Researcher: Which surface does the binder cover? The target is a barstar (barnase inhibitor) domain-containing protein from Intrasporangiaceae, possibly just one domain of it.

Target: MRVLNDRVDLDGLIADAVEEGRQVQVIPGRATKQATLEAFSQELNFPEWFGMNLDALADCLDTLARESEGEWEIVWDGIAELRRDDPRAAAGIESILRELNDEHPKVHVTLINR

Starting 68-residue minibinder: SKEELKRLRKLAQYIKVILKYRAREILEGFKGIVSPAEYKELRREVMKIVEEINEKLDKIVEKAAEEQ

This is the structural model for those sequences.
Amino acid sequence: MRVLNDRVDLDGLIADAVEEGRQVQVIPGRATKQATLEAFSQELNFPEWFGMNLDALADCLDTLARESEGEWEIVWDGIAELRRDDPRAAAGIESILRELNDEHPKVHVTLINR
Amino acid sequence: SKEELKRLRKLAQYIKVILKYRAREILEGFKGIVSPAEYKELRREVMKIVEEINEKLDKIVEKAAEEQ
């Protein structure tokens, strides 16, 4: 899992990931835990029964990683607002994403601190 | 050629990702400027256009693949 700063060229990052043959999903930054969970659910097409909590996020991400074929790039772009306004939620989500990448080497994770 | 088809597929995938991301950024710029009802309608219309573009890109790639 890598963490990049606000000087990142996101368009270039996406182009590089696509060139490597990765499926790319960009998760937008949000101000609250619930809005962040909703963004993950929408961008990654979680099922309608998604429970809107961190345990459910971890379960859905693990299922996605196990069922996917090929490599993925998950980009969480704009993490600074949640880190400031709800640091426990931000740390929990970051921990989940780190474990996802550690357990599933074909799932690449990039955080953009902006 | 087979190499040209590979480039076309990657370009189509790149455009789909960028288009979705940029459409979201544009829509976020309208929150707080238009009413909630106007925002909801604008979002629906913009994302419909994005879906239509994605479908056209898929057809272009599919047609190019059939010609190989």

Modeller: The binder's first helix lies across a target helix and strand, covering hydrophobic Leu10, Ile14, Val18, Val24 and Val26, with acidic Asp11, Glu19 and Glu43 nearby. All structures and binding effects here are predicted, not measured. Each candidate is built on the reference, the best design so far, and only an improvement replaces it.

Researcher: Binder Ile18 packs against target Asp11 and Ile14. What is the expected outcome of I18G?

Modeller: Probably diminished binding, with no reliable pose. Glycine removes the side chain and may also loosen the helix.

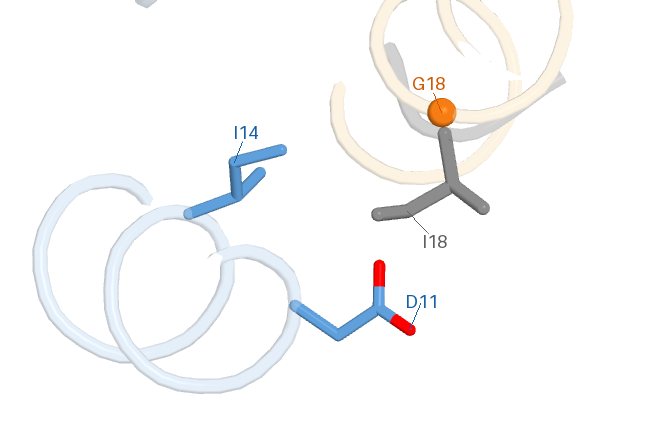
I18G near target Asp11 and Ile14, with the old side chain gray, the new orange and target residues blue. The close-ups each come from a single predicted structure, whose polar contacts are dashed; a bond that most other predictions lack is treated as absent in the text.

Researcher: Binder Lys20 and Arg22 form salt bridges with target Glu43 and Asp11, respectively. Characterise the effect of K20H/R22T.

Modeller: Unfavourable: predicted binding suffers, and the pose is uncertain. Losing both positive charges opposite acids could explain it.

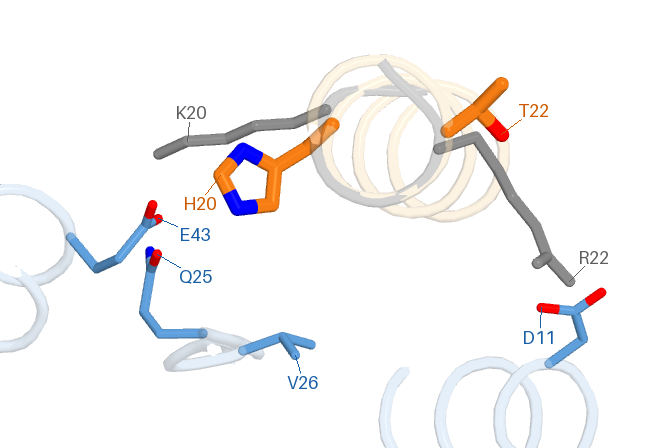
K20H/R22T overlaid on the reference pose, near target Asp11 and Glu43.

Researcher: Binder Gln13 touches target Val18 and the Arg22 backbone. Binder Lys20 and Arg24 pair with target Glu43, Arg24 also bonds to the Val26 backbone, and binder Glu28 grazes target Arg30. Classify Q13D/K20Q/R24G/E28D.

Modeller: Neutral, as predicted. Asp13 only brushes target Val18 and Gly24 has no lasting contact, but Gln20 hydrogen-bonds to target Glu43 and Asp28 pairs with target Arg30. Gains may offset losses.

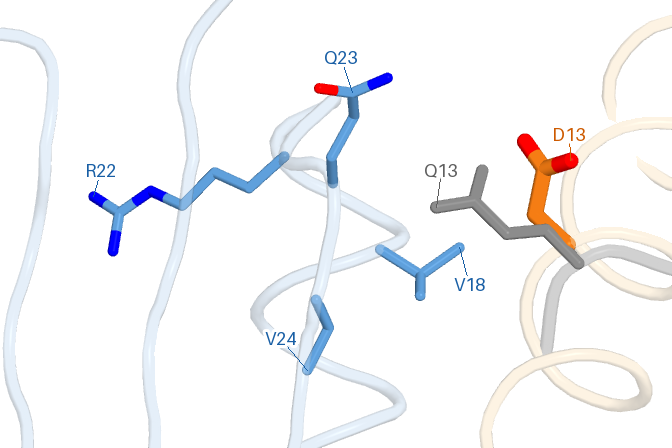
Q13D near target Val18 and Arg22.

Researcher: Binder Tyr14 rests on target Ile14 and Ala15, Lys20 and Arg24 engage target Glu43, and Arg43, on the binder's second helix, skims target Gln42. Is Y14Q/K20Y/R24H/R43K better or worse than the reference?

Modeller: Far worse in the prediction, with no dependable pose. Losing aromatic packing and both salt bridges to Glu43 together may be too much.

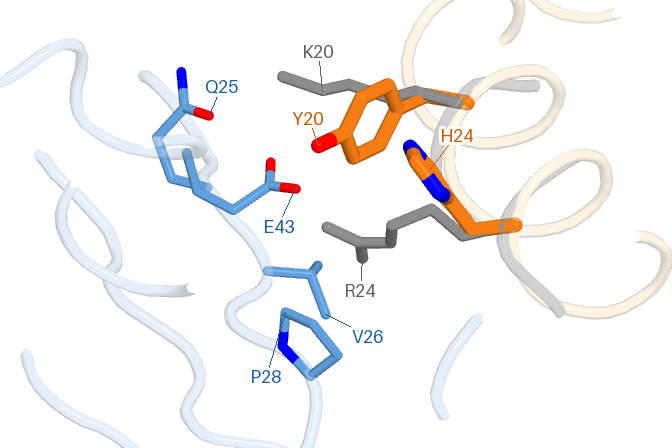
K20Y/R24H overlaid on the reference pose, near target Val26 and Glu43.

Researcher: Binder Lys10 packs on target Val18 and bonds to Glu19 by charge and through its backbone. If I introduce K10F/R22L/R24K/R43Q, also changing the partners of target Asp11, Glu43 and Gln42, does binding go down?

Modeller: Yes, predicted binding drops sharply, and no clear pose emerges. Phenylalanine and leucine cannot pair with acids, a plausible cause, though no change is isolated.

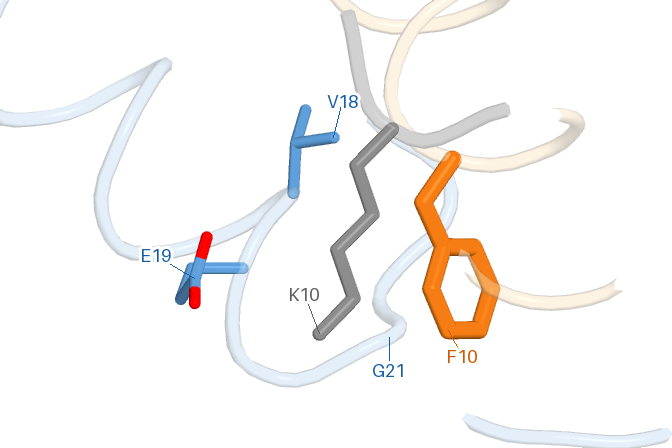
K10F near target Val18 and Glu19.

Researcher: Binder Val17 packs on target Ile14 and Val24, while Tyr21 covers target Leu10 and Val26 and hydrogen-bonds to Asp77. What is expected of Q13M/V17T/K20R/Y21S, which also alters the partners of target Val18 and Glu43?

Modeller: Probably diminished binding, with the placement uncertain. Small polar threonine and serine would cover that hydrophobic patch poorly.

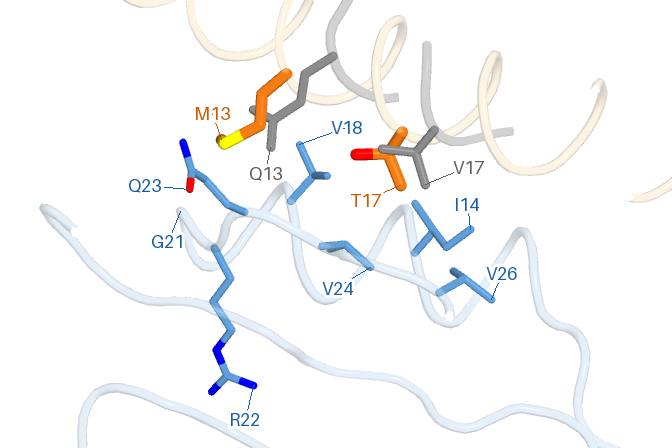
Q13M/V17T near target Ile14, Val18 and Val24.

Researcher: Binder Ile18 and Arg22 both meet target Asp11, and Ile18 also touches Ile14. Characterise I18N/R22E.

Modeller: Unfavourable in the prediction, without a trustworthy pose. Asparagine makes a hydrophobic contact polar, and glutamate would likely repel Asp11.

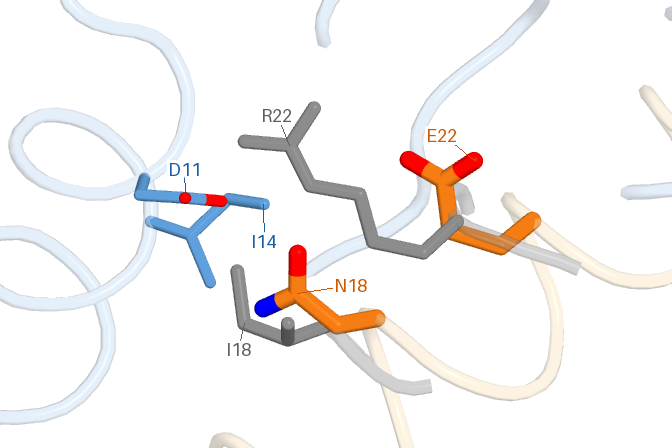
I18N/R22E near target Asp11 and Ile14.

Researcher: Binder Val17 sits against target Ile14 and Val24. Classify V17Y.

Modeller: Neutral for predicted affinity. Tyrosine keeps those contacts, reaches target Val18 and Gln23, and hydrogen-bonds to the Val24 backbone. There is apparently room for a ring, but the added contacts bring no clear benefit.

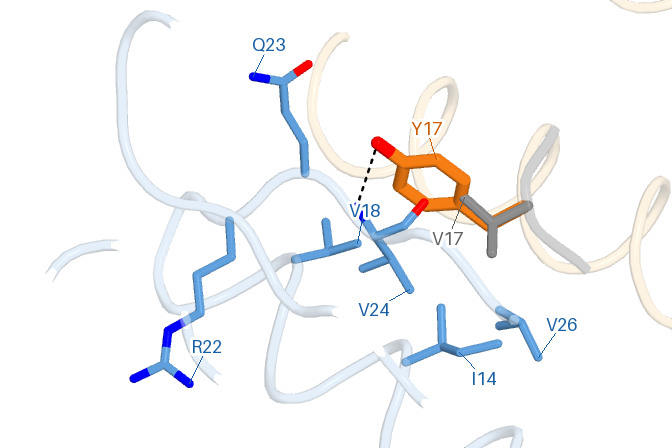
V17Y near target Ile14, Val18, Gln23 and Val24.

Researcher: Binder Glu28 hardly reaches target Arg30. Does E28Y leave binding better or worse?

Modeller: Better, as modelled, so this becomes the reference. Tyr28 packs on Arg30, plausibly because an aromatic face suits arginine's flat, charged end. Binder Lys20 adds hydrogen bonds to target Gln25 and the Glu43 backbone, while Tyr21 gains target Pro28 and loses its bond to Asp77.

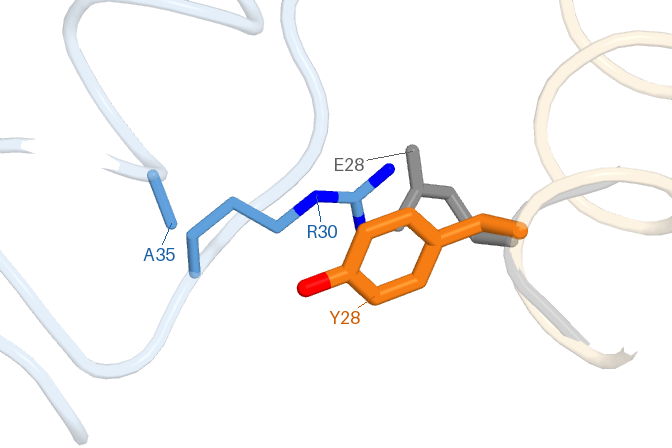
E28Y near target Arg30 and Ala35, with the earlier binder overlaid on the new pose.

Researcher: Binder Tyr14 lies on target Ile14 and Ala15, and Arg43 brushes target Gln42. With Y14F/R43T, does binding go down?

Modeller: No, predicted binding goes up, and both changes carry forward. Phe14 adds packing on target Asp11. Thr43 has no stable contact, while binder Arg24 now packs on target Gln42. A plain ring may suit this largely nonpolar spot, but the credit cannot be divided.

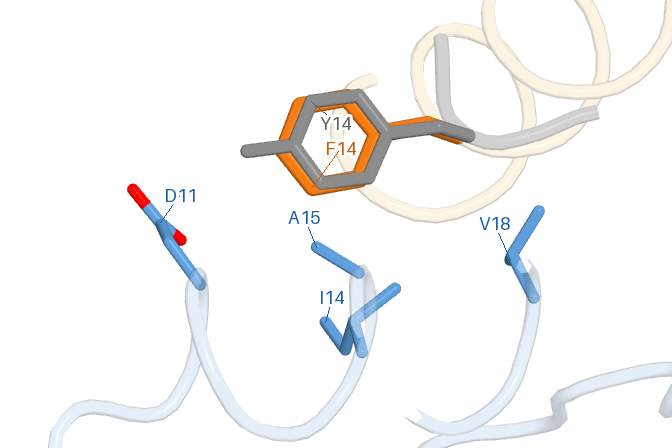
Y14F near target Asp11, Ile14 and Ala15.

Researcher: Binder Phe14 now spans target Asp11, Ile14 and Ala15. What is the expected outcome of F14Q?

Modeller: Probably diminished binding. Glutamine touches target Ala15 and Val18 but leaves Asp11 and Ile14, suggesting that this position needs hydrophobic bulk.

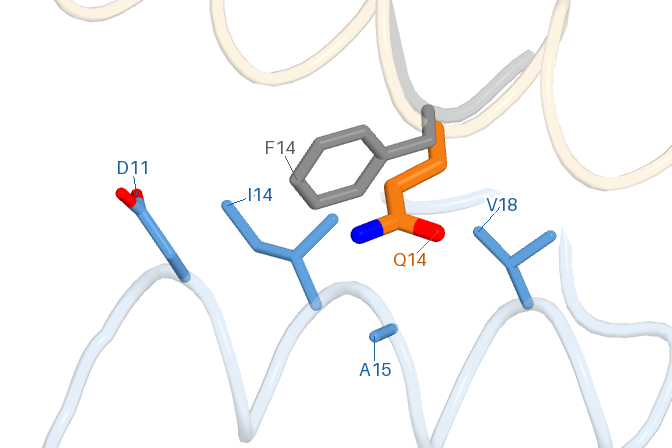
F14Q near target Asp11, Ile14, Ala15 and Val18.

Researcher: Characterise F14V/Y21K, changing that same ring along with binder Tyr21, which covers target Leu10, Val26 and Pro28.

Modeller: Unfavourable: modelled binding suffers. Val14 trades target Asp11 for Val18, and Lys21 loses target Pro28. Binder Ile18 also leaves target Ile14, and binder Arg22 loses its salt bridge. The rings may help seat their neighbours.

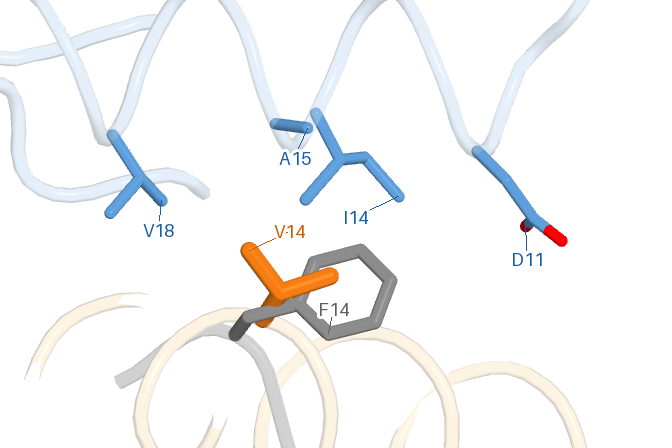
F14V near target Asp11, Ile14, Ala15 and Val18.

Researcher: Binder Lys20 bonds to target Gln25 and Glu43, Arg24 contacts target Gln42 and Glu43, and Thr43 and Glu67 have no steady partners. Classify K20R/R24T/T43R/E67A.

Modeller: Affinity-enhancing in the prediction, making this the reference. Arg20 packs and pairs with target Glu43 and hydrogen-bonds to the Gln42 backbone. The restored Arg43 packs on and bonds to target Gln42. Thr24 only grazes the target and Ala67 stays clear. Binder Tyr21 regains target Asp77, while Ile18 loses target Ile14. The two arginines plausibly take over from Arg24, though neither is tested alone.

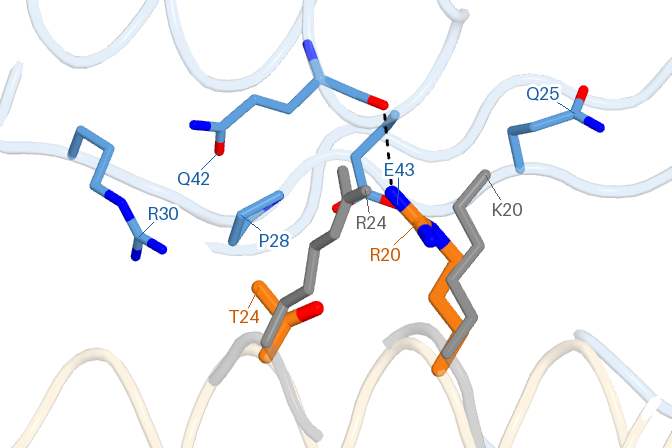
K20R/R24T near target Gln25, Gln42 and Glu43.

Researcher: Binder Ile18 now packs only on target Asp11, and Leu27 has no regular target contact. Is I18V/L27V better or worse?

Modeller: Predicted to be better, and both changes are kept. Val18 just brushes target Asp11 and Ile14, Val27 stays off the target, and binder Tyr21 loses its bond to target Asp77. These contacts do not explain the gain.

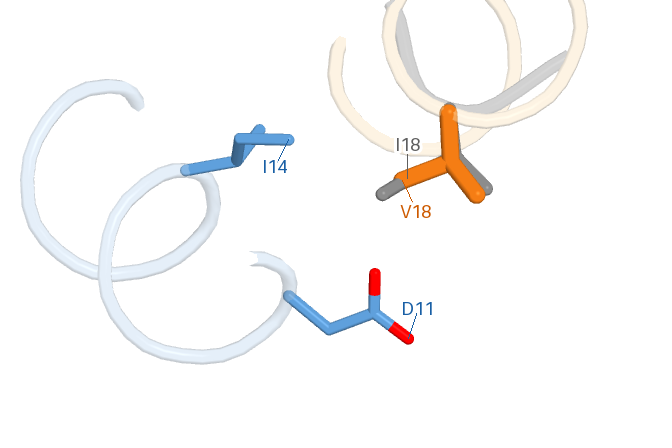
I18V near target Asp11 and Ile14.

Researcher: Binder Tyr21 packs on target Leu10 and Val26. If I introduce Y21F, does binding go down?

Modeller: Yes, predicted binding falls steeply. Phenylalanine keeps both contacts and adds target Pro28, so packing does not account for it. The hydroxyl seems important, although its bond to target Asp77 appears only in some designs, and not in the reference.

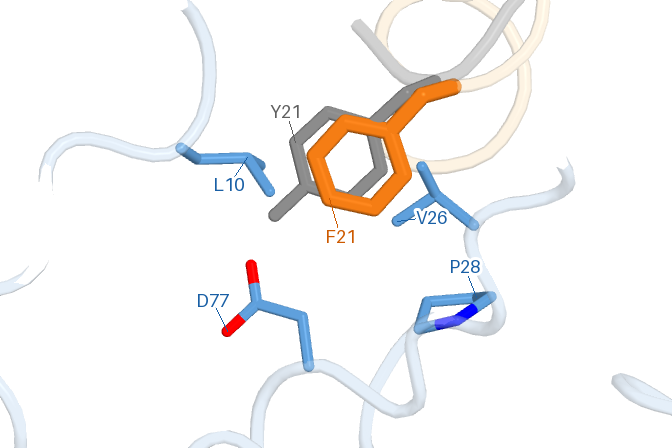
Y21F near target Leu10, Val26, Pro28 and Asp77.

Researcher: Binder Lys10 and Arg20 pair with target Glu19 and Glu43, respectively. What is expected of K10E/R20E?

Modeller: Probably diminished binding. Each glutamate sits near a target acid and likely repels it. Binder Arg7 picks up a salt bridge to Glu19, apparently too little to compensate, and Arg43 stops packing on target Gln42.

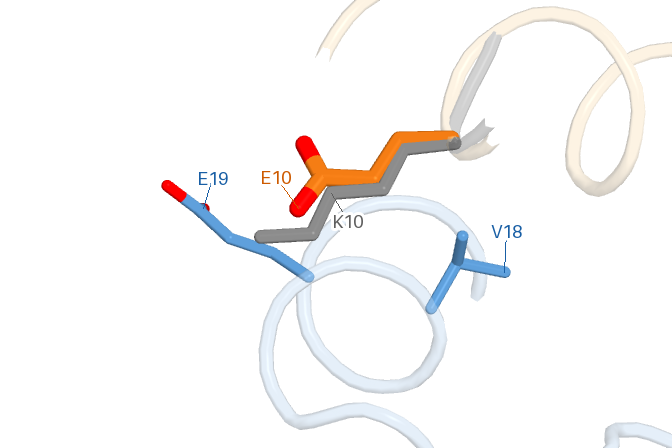
K10E near target Val18 and Glu19.

Researcher: Binder Lys10 contacts target Val18 and Glu19, and Phe14 covers target Asp11, Ile14 and Ala15. Characterise K10N/F14L.

Modeller: Neutral: predicted binding is essentially unaltered. Asn10 hydrogen-bonds to Glu19, and binder Lys6 supplies the salt bridge. Leu14 keeps target Ile14 and Ala15, while binder Val18 packs on target Asp11. Neighbours seem to fill the gaps.

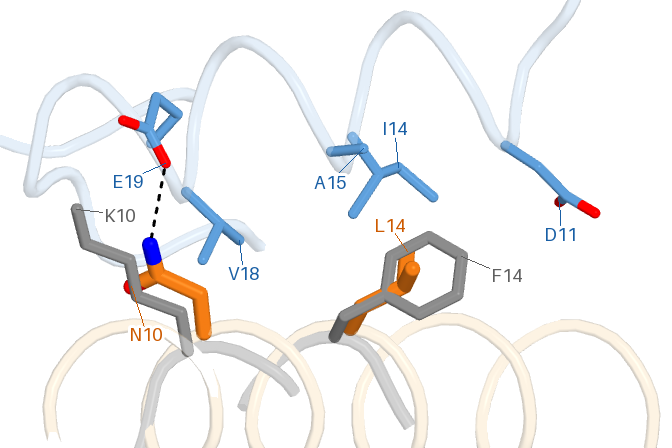
K10N/F14L near target Asp11, Ile14, Ala15, Val18 and Glu19.

Researcher: Classify K10L/R20V, again replacing the binder's salt-bridge partners for target Glu19 and Glu43.

Modeller: Predicted to be affinity-reducing. Leu10 still packs on target Val18 and Glu19, but Val20 scarcely reaches Glu43. Neither can bond to a carboxylate, so packing alone appears insufficient.

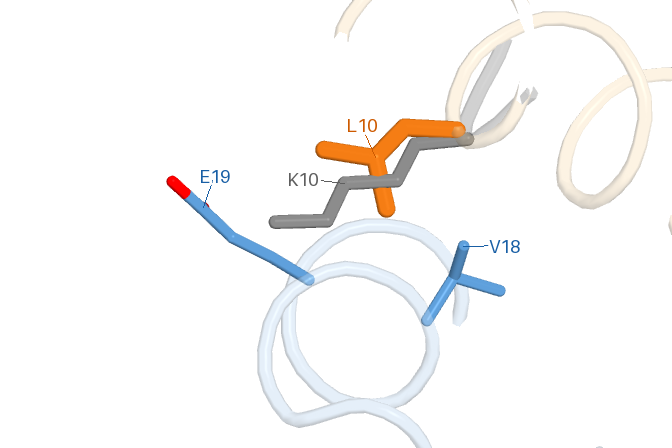
K10L near target Val18 and Glu19.

Researcher: Binder Gln13 packs on target Val18, and Lys31, in the binder's loop, grazes target Glu38. Does Q13W/K31Y leave binding better or worse?

Modeller: Worse, as modelled. Trp13 extends over target Gly21, Arg22 and Gln23, Tyr31 finds no steady partner, and binder Tyr21 regains target Asp77. The contacts offer no clear reason for the decline.

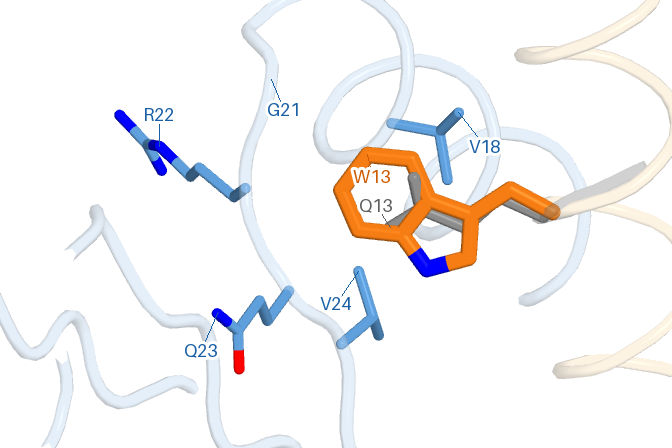
Q13W near target Val18, Gly21, Arg22 and Gln23.

Researcher: Which design comes out best overall?

Modeller: The one carrying Y14F/I18V/K20R/R24T/L27V/E28Y/E67A. It is predicted to bind far better than the start, with a confidently modelled interface.

Final design: SKEELKRLRKLAQFIKVVLRYRATEIVYGFKGIVSPAEYKELRREVMKIVEEINEKLDKIVEKAAEAQ

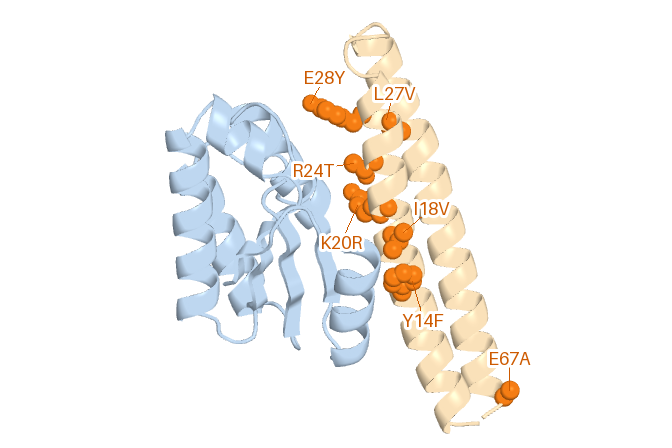
The final complex, with the target pale blue, the binder pale orange and side chains differing from the start as orange spheres.

Researcher: What does this target want from a binder?

Modeller: The predictions favour a helix with a hydrophobic centre and bonding side chains around it. Binder position 14 suits phenylalanine, or perhaps leucine, over target Ile14 and Ala15. Position 17 takes valine or tyrosine against target Ile14 and Val24, and valine suffices at 18. Position 21 needs tyrosine, hydroxyl included, over target Leu10 and Val26. Tyrosine at 28 suits target Arg30, which also pairs with binder Glu25.

Around that centre, they favour binder Lys10 facing target Glu19, Arg22 facing Asp11, Arg20 facing Glu43 and Arg43 facing Gln42, although neutral hydrogen-bond donors at 10 and 20 are tolerated in some combinations. They argue against glycine at 18, glutamine at 14, and acidic or purely hydrophobic replacements for the side chains that pair with the target's acids.